Interviewer: The target is a BON domain-containing protein from Planctomycetota, possibly just one domain of it.

Target sequence: MSFYSPYDEDVVLREERLMSYPLAPSLAEAERLAARIHQAVEEATARSVTDLRVIVEGDSVTLLGRCPSFHIKQKAQHAAMRLAPGSLHNEIVVAWRR

Starting minibinder sequence: MSLKESFSAEEIERLIERALRVAREYPDRSDEIADMLHTILIYYVQGFEPIFVTTANELLKFVERIEAQ

Here is the predicted structure of the unmutated complex.
């Protein structure tokens, strides 16, 4: 259970900050990439993935959510893989019966 | 069981035949298999791309799961 304190003593980490070099840039970059992938998937799937979540950890990207067809799942895969820097794990569940 | 890094034309042909056989043996799963086969065709026409390989692996895994039940 390792959580980032909401900048209790880090609010003054202005020096070298780049948002706190080795850790913060990496974290901020991961969050920006997750947002870009999320948007790309929503556009590619016409927002058909319910509860879509994109998790970026290092070079690994994971997609979570639910969708109505395998075709939609693979559209999400295709859109995300254009942006993923390394591995991509598509955990979107296809629920054919609606 | 293990993900394939590529599929030859013969391997794709066998996978399609296998999926069609499973759809006939398990008619209540045939719409799911049809959706996956349709998706494979879409990406097959786009050429030899990584998206096709991931799509084919998903179908293979799905068919194996049905056969094991």

Designer: All structures and outcomes here are computed, with each effect judged by comparing predicted interfaces, and nothing is measured.

Interviewer: The starting design is our template. Its Ile51, in helix 3, packs against the target's Gln77, His78 and Met81. How does the Ile51Lys mutant bind in comparison?

Designer: It is predicted to bind far more weakly, and no reliable bound arrangement emerges. Lysine probably fits poorly because it brings a charged tip to a patch that a branched hydrocarbon covers well. We keep isoleucine.

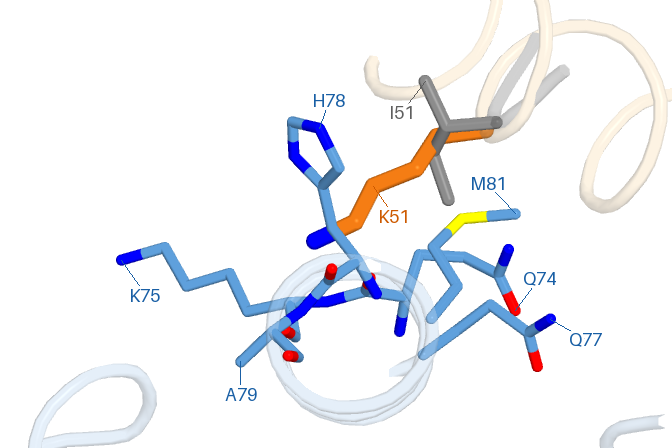
Ile51Lys laid onto the template's pose, with the old side chain gray, the new one orange and target residues, including Gln77, His78 and Met81, blue. Dashes in these pictures mark polar contacts in a single prediction; some don't hold up in repeat predictions, and the text doesn't count them.

Interviewer: In binder helix 2, Asp35 lies against the target's Ser69, Phe70 and Trp96, and hydrogen-bonds to Trp96 and the backbone of Phe70 and His71. Does Asp35Glu outperform the template?

Designer: No, it underperforms badly in the prediction, which cannot place the binder with confidence. The charge is unchanged, so length is the likely problem. Backbone partners have little freedom to move, and an extra methylene may carry the carboxylate past them. Aspartate stays.

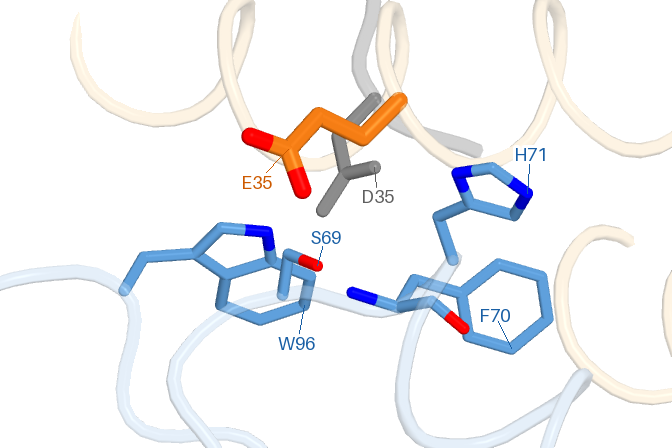
Asp35Glu laid onto the template's pose, beside target Ser69, Phe70, His71 and Trp96.

Interviewer: Thr55, in binder helix 3, touches the target's Phe70 and hydrogen-bonds to its Gln74. How would binding shift with Thr55Ser?

Designer: It is predicted to strengthen. Serine keeps both interactions, so the contacts alone don't explain the gain. Losing the methyl group may ease a tight fit while preserving the useful hydroxyl. This mutant becomes the template.

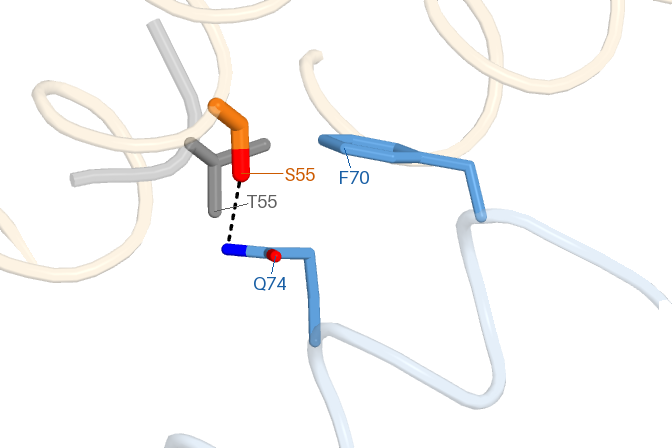
Thr55Ser with target Phe70 and Gln74.

Interviewer: Glu32, in binder helix 2, rests on the target's Trp96. Suppose Glu32Gln were present. Would this be a poorer binder?

Designer: Yes, the prediction is a poorer one. Glutamine still rests on Trp96 and has nearly the same shape, which suggests that the negative charge matters, perhaps because the target's Arg98 is nearby. We keep glutamate.

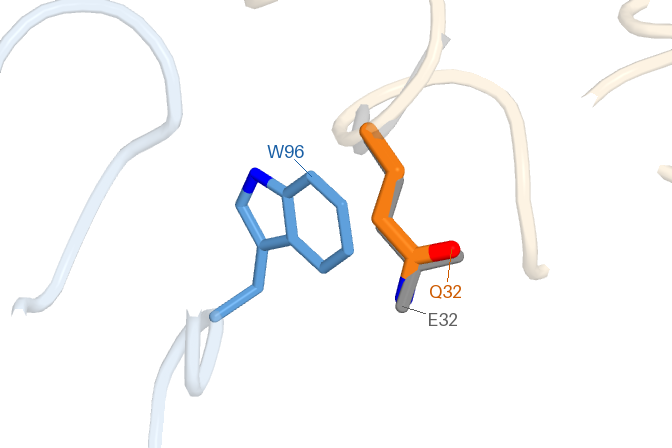
Glu32Gln with target Trp96.

Interviewer: The template's Met36, also in helix 2, packs against the target's Phe70 and Trp96. How does Met36Leu change affinity?

Designer: It lowers the predicted affinity sharply. Leucine holds on to Phe70 but loses Trp96, and a new contact between binder Ile51 and target Gln74 doesn't compensate. Methionine's long, flexible chain can probably reach both rings in a way that branched leucine cannot, so it stays.

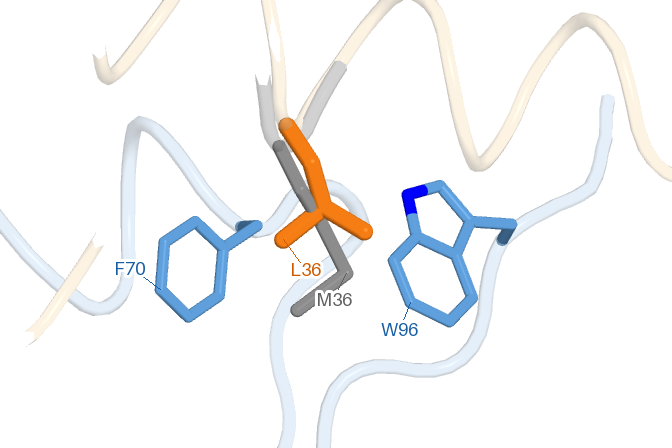
Met36Leu with target Phe70 and Trp96.

Interviewer: With Ser55 in the template, Asp35 has the same target partners: Ser69, Phe70, His71 and Trp96. Would Asp35Glu help or hurt here?

Designer: It is predicted to hurt a great deal. Glutamate keeps the packing and the bond to Phe70's backbone, but loses the hydrogen bonds to His71 and Trp96. Elsewhere on the binder, Ile51 gains contact with Gln74, while Thr39 loses its bond to His71's backbone and Phe62 leaves Trp96. The longer side chain seems to disturb its neighbors too, and we discard it.

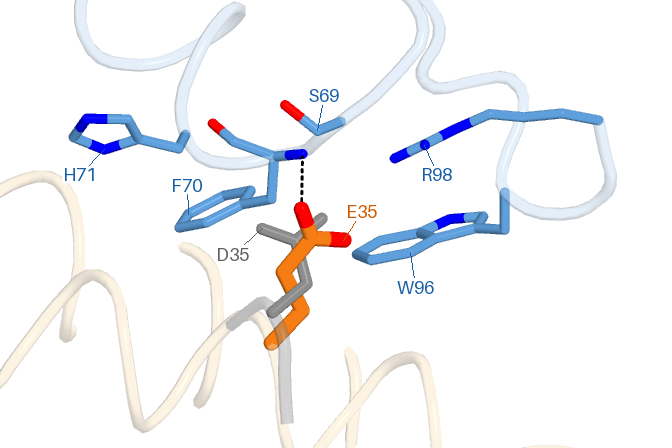
Asp35Glu with target Ser69, Phe70, His71, Trp96 and Arg98.

Interviewer: Thr54, in binder helix 3, hydrogen-bonds to the target's Gln74. Describe how the Thr54Asn mutant binds compared with the template.

Designer: It is modelled as binding more tightly. Asparagine keeps that bond and also packs against the target's Gln77, while binder Ile51 picks up Gln74. The amide reaches farther than threonine's hydroxyl, which plausibly suits this pair of glutamines. The template now carries both Ser55 and Asn54.

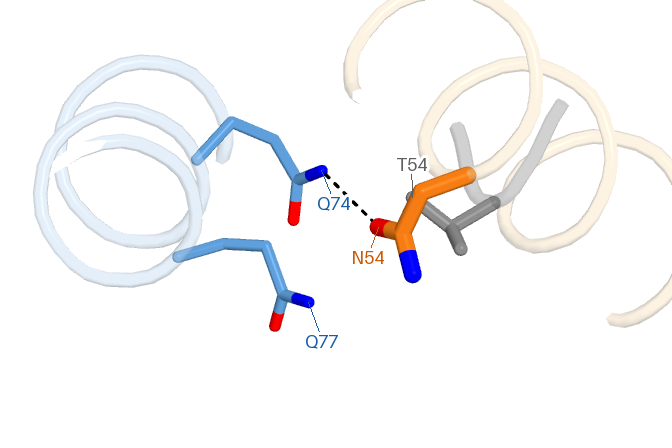
Thr54Asn with target Gln74 and Gln77.

Interviewer: Asp31, in binder helix 2, has no consistent contact with the target. Does Asp31Tyr outperform the template?

Designer: No, they are predicted to perform alike. Tyrosine does reach the target's Trp96, but a contact at the rim may bury too little surface to matter. The template keeps Asp31.

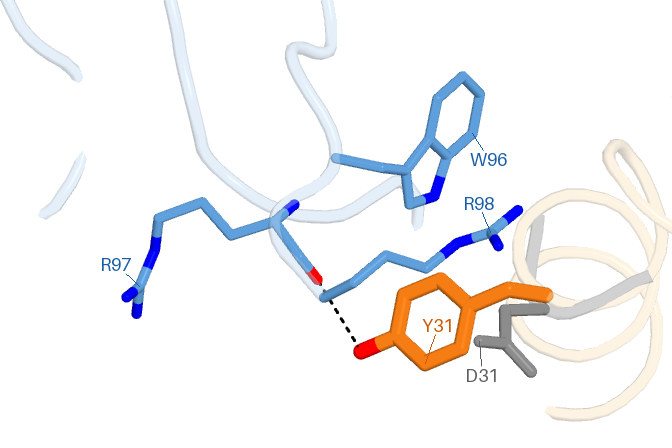
Asp31Tyr with target Trp96, Arg97 and Arg98.

Interviewer: In this template, Asp35 packs against the target's Ser69 and Phe70 and still bonds to Trp96 and the Phe70 and His71 backbone. How would binding shift with Asp35Glu now?

Designer: It is expected to weaken. Glutamate keeps the Phe70 backbone bond, gains a bond to Ser69 and packs on Trp96, but gives up its bonds to His71 and Trp96. Binder Glu32 now bonds to Trp96, while Phe62 loses touch with it. These replacements apparently cannot match aspartate's geometry, so Asp35 stays.

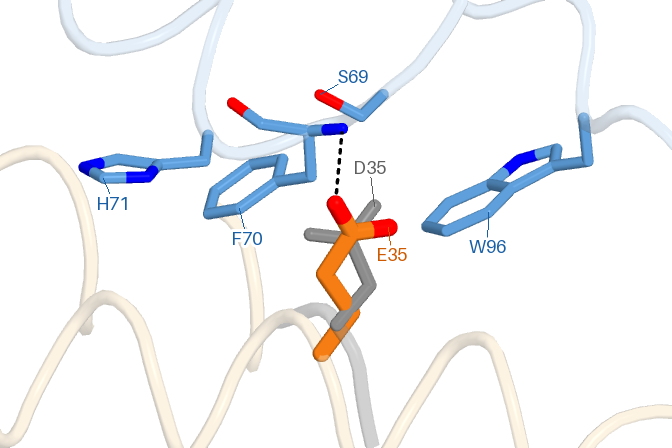
Asp35Glu with target Ser69, Phe70, His71 and Trp96.

Interviewer: Suppose the binder's Asp31, which has no lasting target partner, took the substitution Asp31Asn. Would it become a poorer binder?

Designer: No, it is predicted to be about as good as before. Asparagine finds no regular partner either. Together with the tyrosine result, this suggests that neither charge nor size matters much here. The template is unchanged.

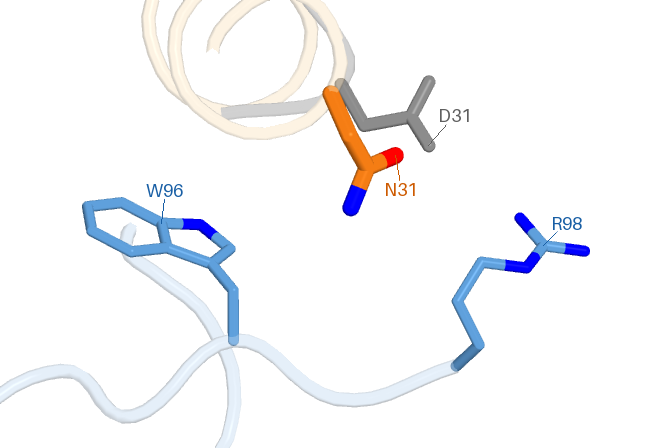
Asp31Asn with target Trp96 and Arg98.

Interviewer: The template's Glu32 still leans on the target's Trp96. How does Glu32Trp change affinity?

Designer: The computed affinity falls steeply, and the binder has no convincing placement. Aromatic rings can stack, but this substitution removes the charge and adds a bulky group that may not fit beside Trp96. Glutamate stays.

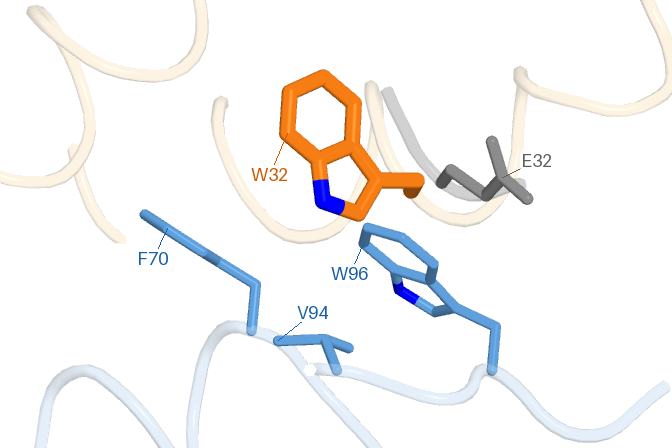
Glu32Trp laid onto the template's pose, beside target Phe70, Val94 and Trp96.

Interviewer: Would Glu32Asp, at that same contact with the target's Trp96, help or hurt?

Designer: It hurts, according to the prediction. Aspartate keeps Trp96 and even forms a salt bridge with the target's Arg98, but binder Asp35 loses its contact with Ser69 and its bond to His71's backbone. The shorter acid may gain its salt bridge at the expense of Asp35's seating. We keep Glu32, where both length and charge seem to count.

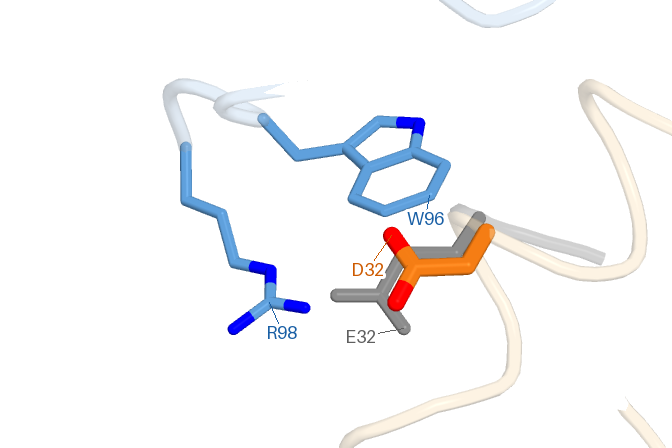
Glu32Asp with target Trp96 and Arg98.

Interviewer: The binder's Ser55 touches the target's Phe70 and hydrogen-bonds to Gln74. How does the Ser55Lys mutant bind relative to the template?

Designer: Far more weakly, by prediction, with no dependable model of the complex. If even threonine is a tight fit, lysine probably has no room, and its charge would sit near the target's Lys73 and Lys75. Serine stays.

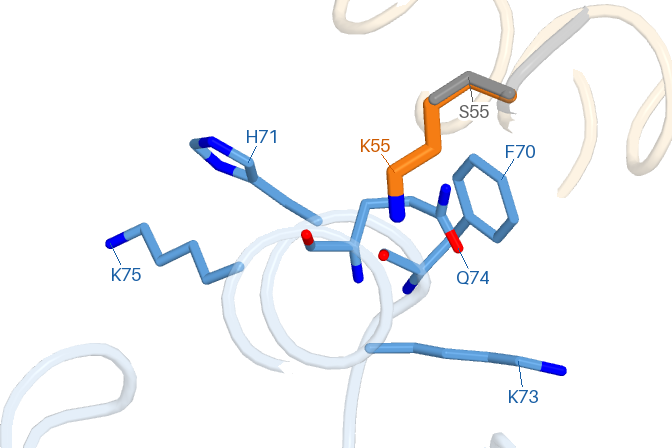
Ser55Lys laid onto the template's pose, beside target Phe70, His71, Lys73, Gln74 and Lys75.

Interviewer: The binder's Ile51 now covers the target's Gln74, Gln77, His78 and Met81. Does Ile51Val outperform the template?

Designer: No, their predicted binding is about equal. Valine retains only His78, but binder Tyr43 gains contact with His78 and Pro50 with Met81. Those neighbors may make up for the smaller side chain, so the site seems to tolerate shrinkage much better than lysine's length and charge. We keep Ile51.

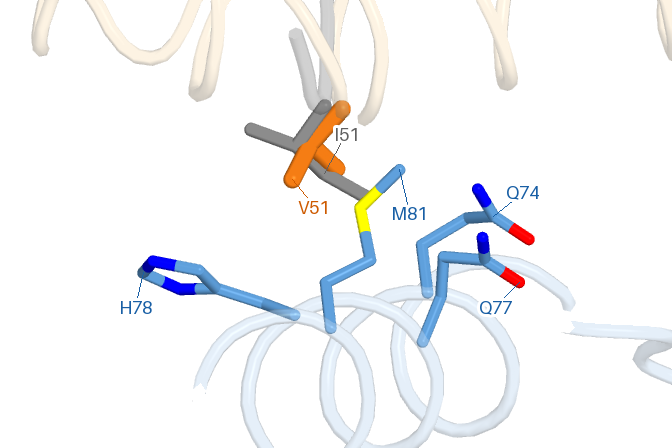
Ile51Val with target Gln74, Gln77, His78 and Met81.

Interviewer: Take the binder's Asp35, bonded to the target's Trp96 and the backbone of Phe70 and His71. How would binding shift with Asp35Gln?

Designer: It is expected to weaken greatly, and no trustworthy docked structure appears. Glutamine has glutamate's extra length and also lacks the charge, so it is probably a poor partner for the backbone NH groups at the start of this target helix. Aspartate remains.

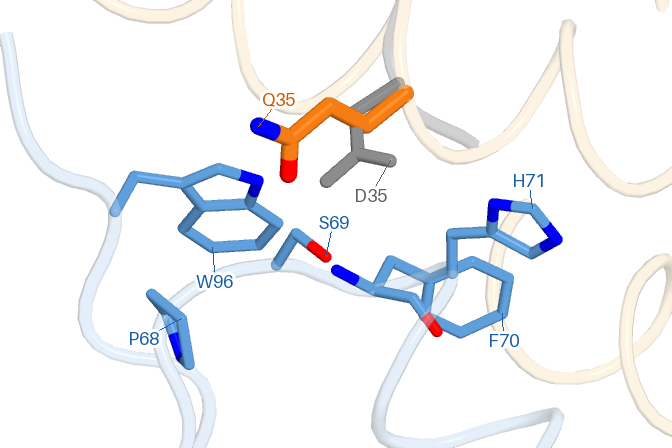
Asp35Gln laid onto the template's pose, beside target Pro68, Ser69, Phe70, His71 and Trp96.

Interviewer: Tyr43, in binder helix 2, packs against the target's Gln74 in this template. Suppose Tyr43Arg were present. Would this be a poorer binder?

Designer: Yes, a much poorer one in the prediction, which settles on no clear binding mode. Arginine replaces a flat ring with a flexible, positive side chain near the target's Lys75, so lost packing and repulsion could both contribute. Tyrosine stays.

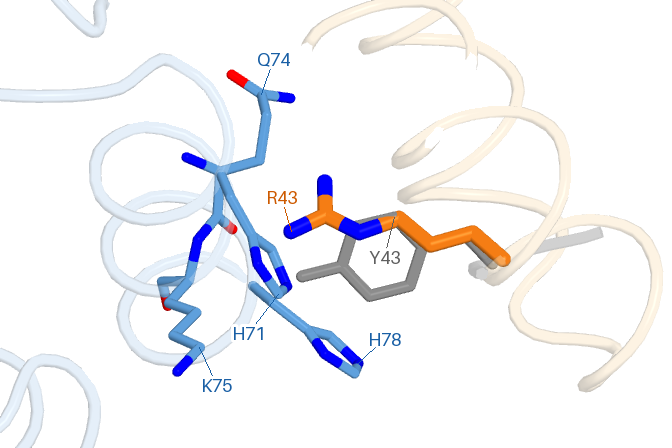
Tyr43Arg laid onto the template's pose, beside target His71, Gln74, Lys75 and His78.

Interviewer: Which design comes out best overall?

Designer: The one carrying Thr55Ser and Thr54Asn. It is predicted to bind far better than the starting design, and its interface is modelled with confidence.

Final sequence: MSLKESFSAEEIERLIERALRVAREYPDRSDEIADMLHTILIYYVQGFEPIFVNSANELLKFVERIEAQ

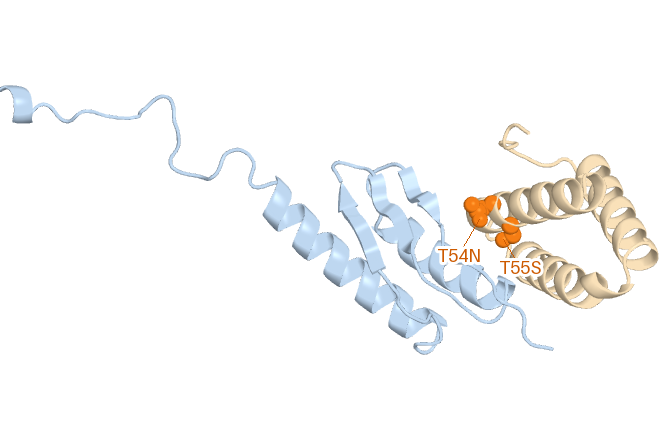
The whole final complex, with the target pale blue, the binder pale orange and the changed side chains, Asn54 and Ser55, as orange spheres.

Interviewer: What does this target want from a binder?

Designer: The predictions favor a short acid, aspartate, at binder position 35, bonding to the target's Trp96 and the backbone of Phe70 and His71. Beside it, they favor glutamate at 32 against Trp96 and flexible methionine at 36 against Phe70. Around the target's Gln74, they favor asparagine at 54, a small hydroxyl at 55 and tyrosine over arginine at 43. Position 51 suits a branched hydrophobic residue facing His78, either isoleucine or valine, while 31 appears permissive.

The binder's Asp28, Thr39, Ile42, Phe48, Glu58 and Phe62 also touch the target in the final model, but their preferences are untested. The predictions argue against lengthening residue 35, changing the size or charge of 32, putting leucine at 36, or placing long, positive side chains at 43, 51 or 55. They also suggest that an added contact is of little use if it displaces the hydrogen bonds around Asp35.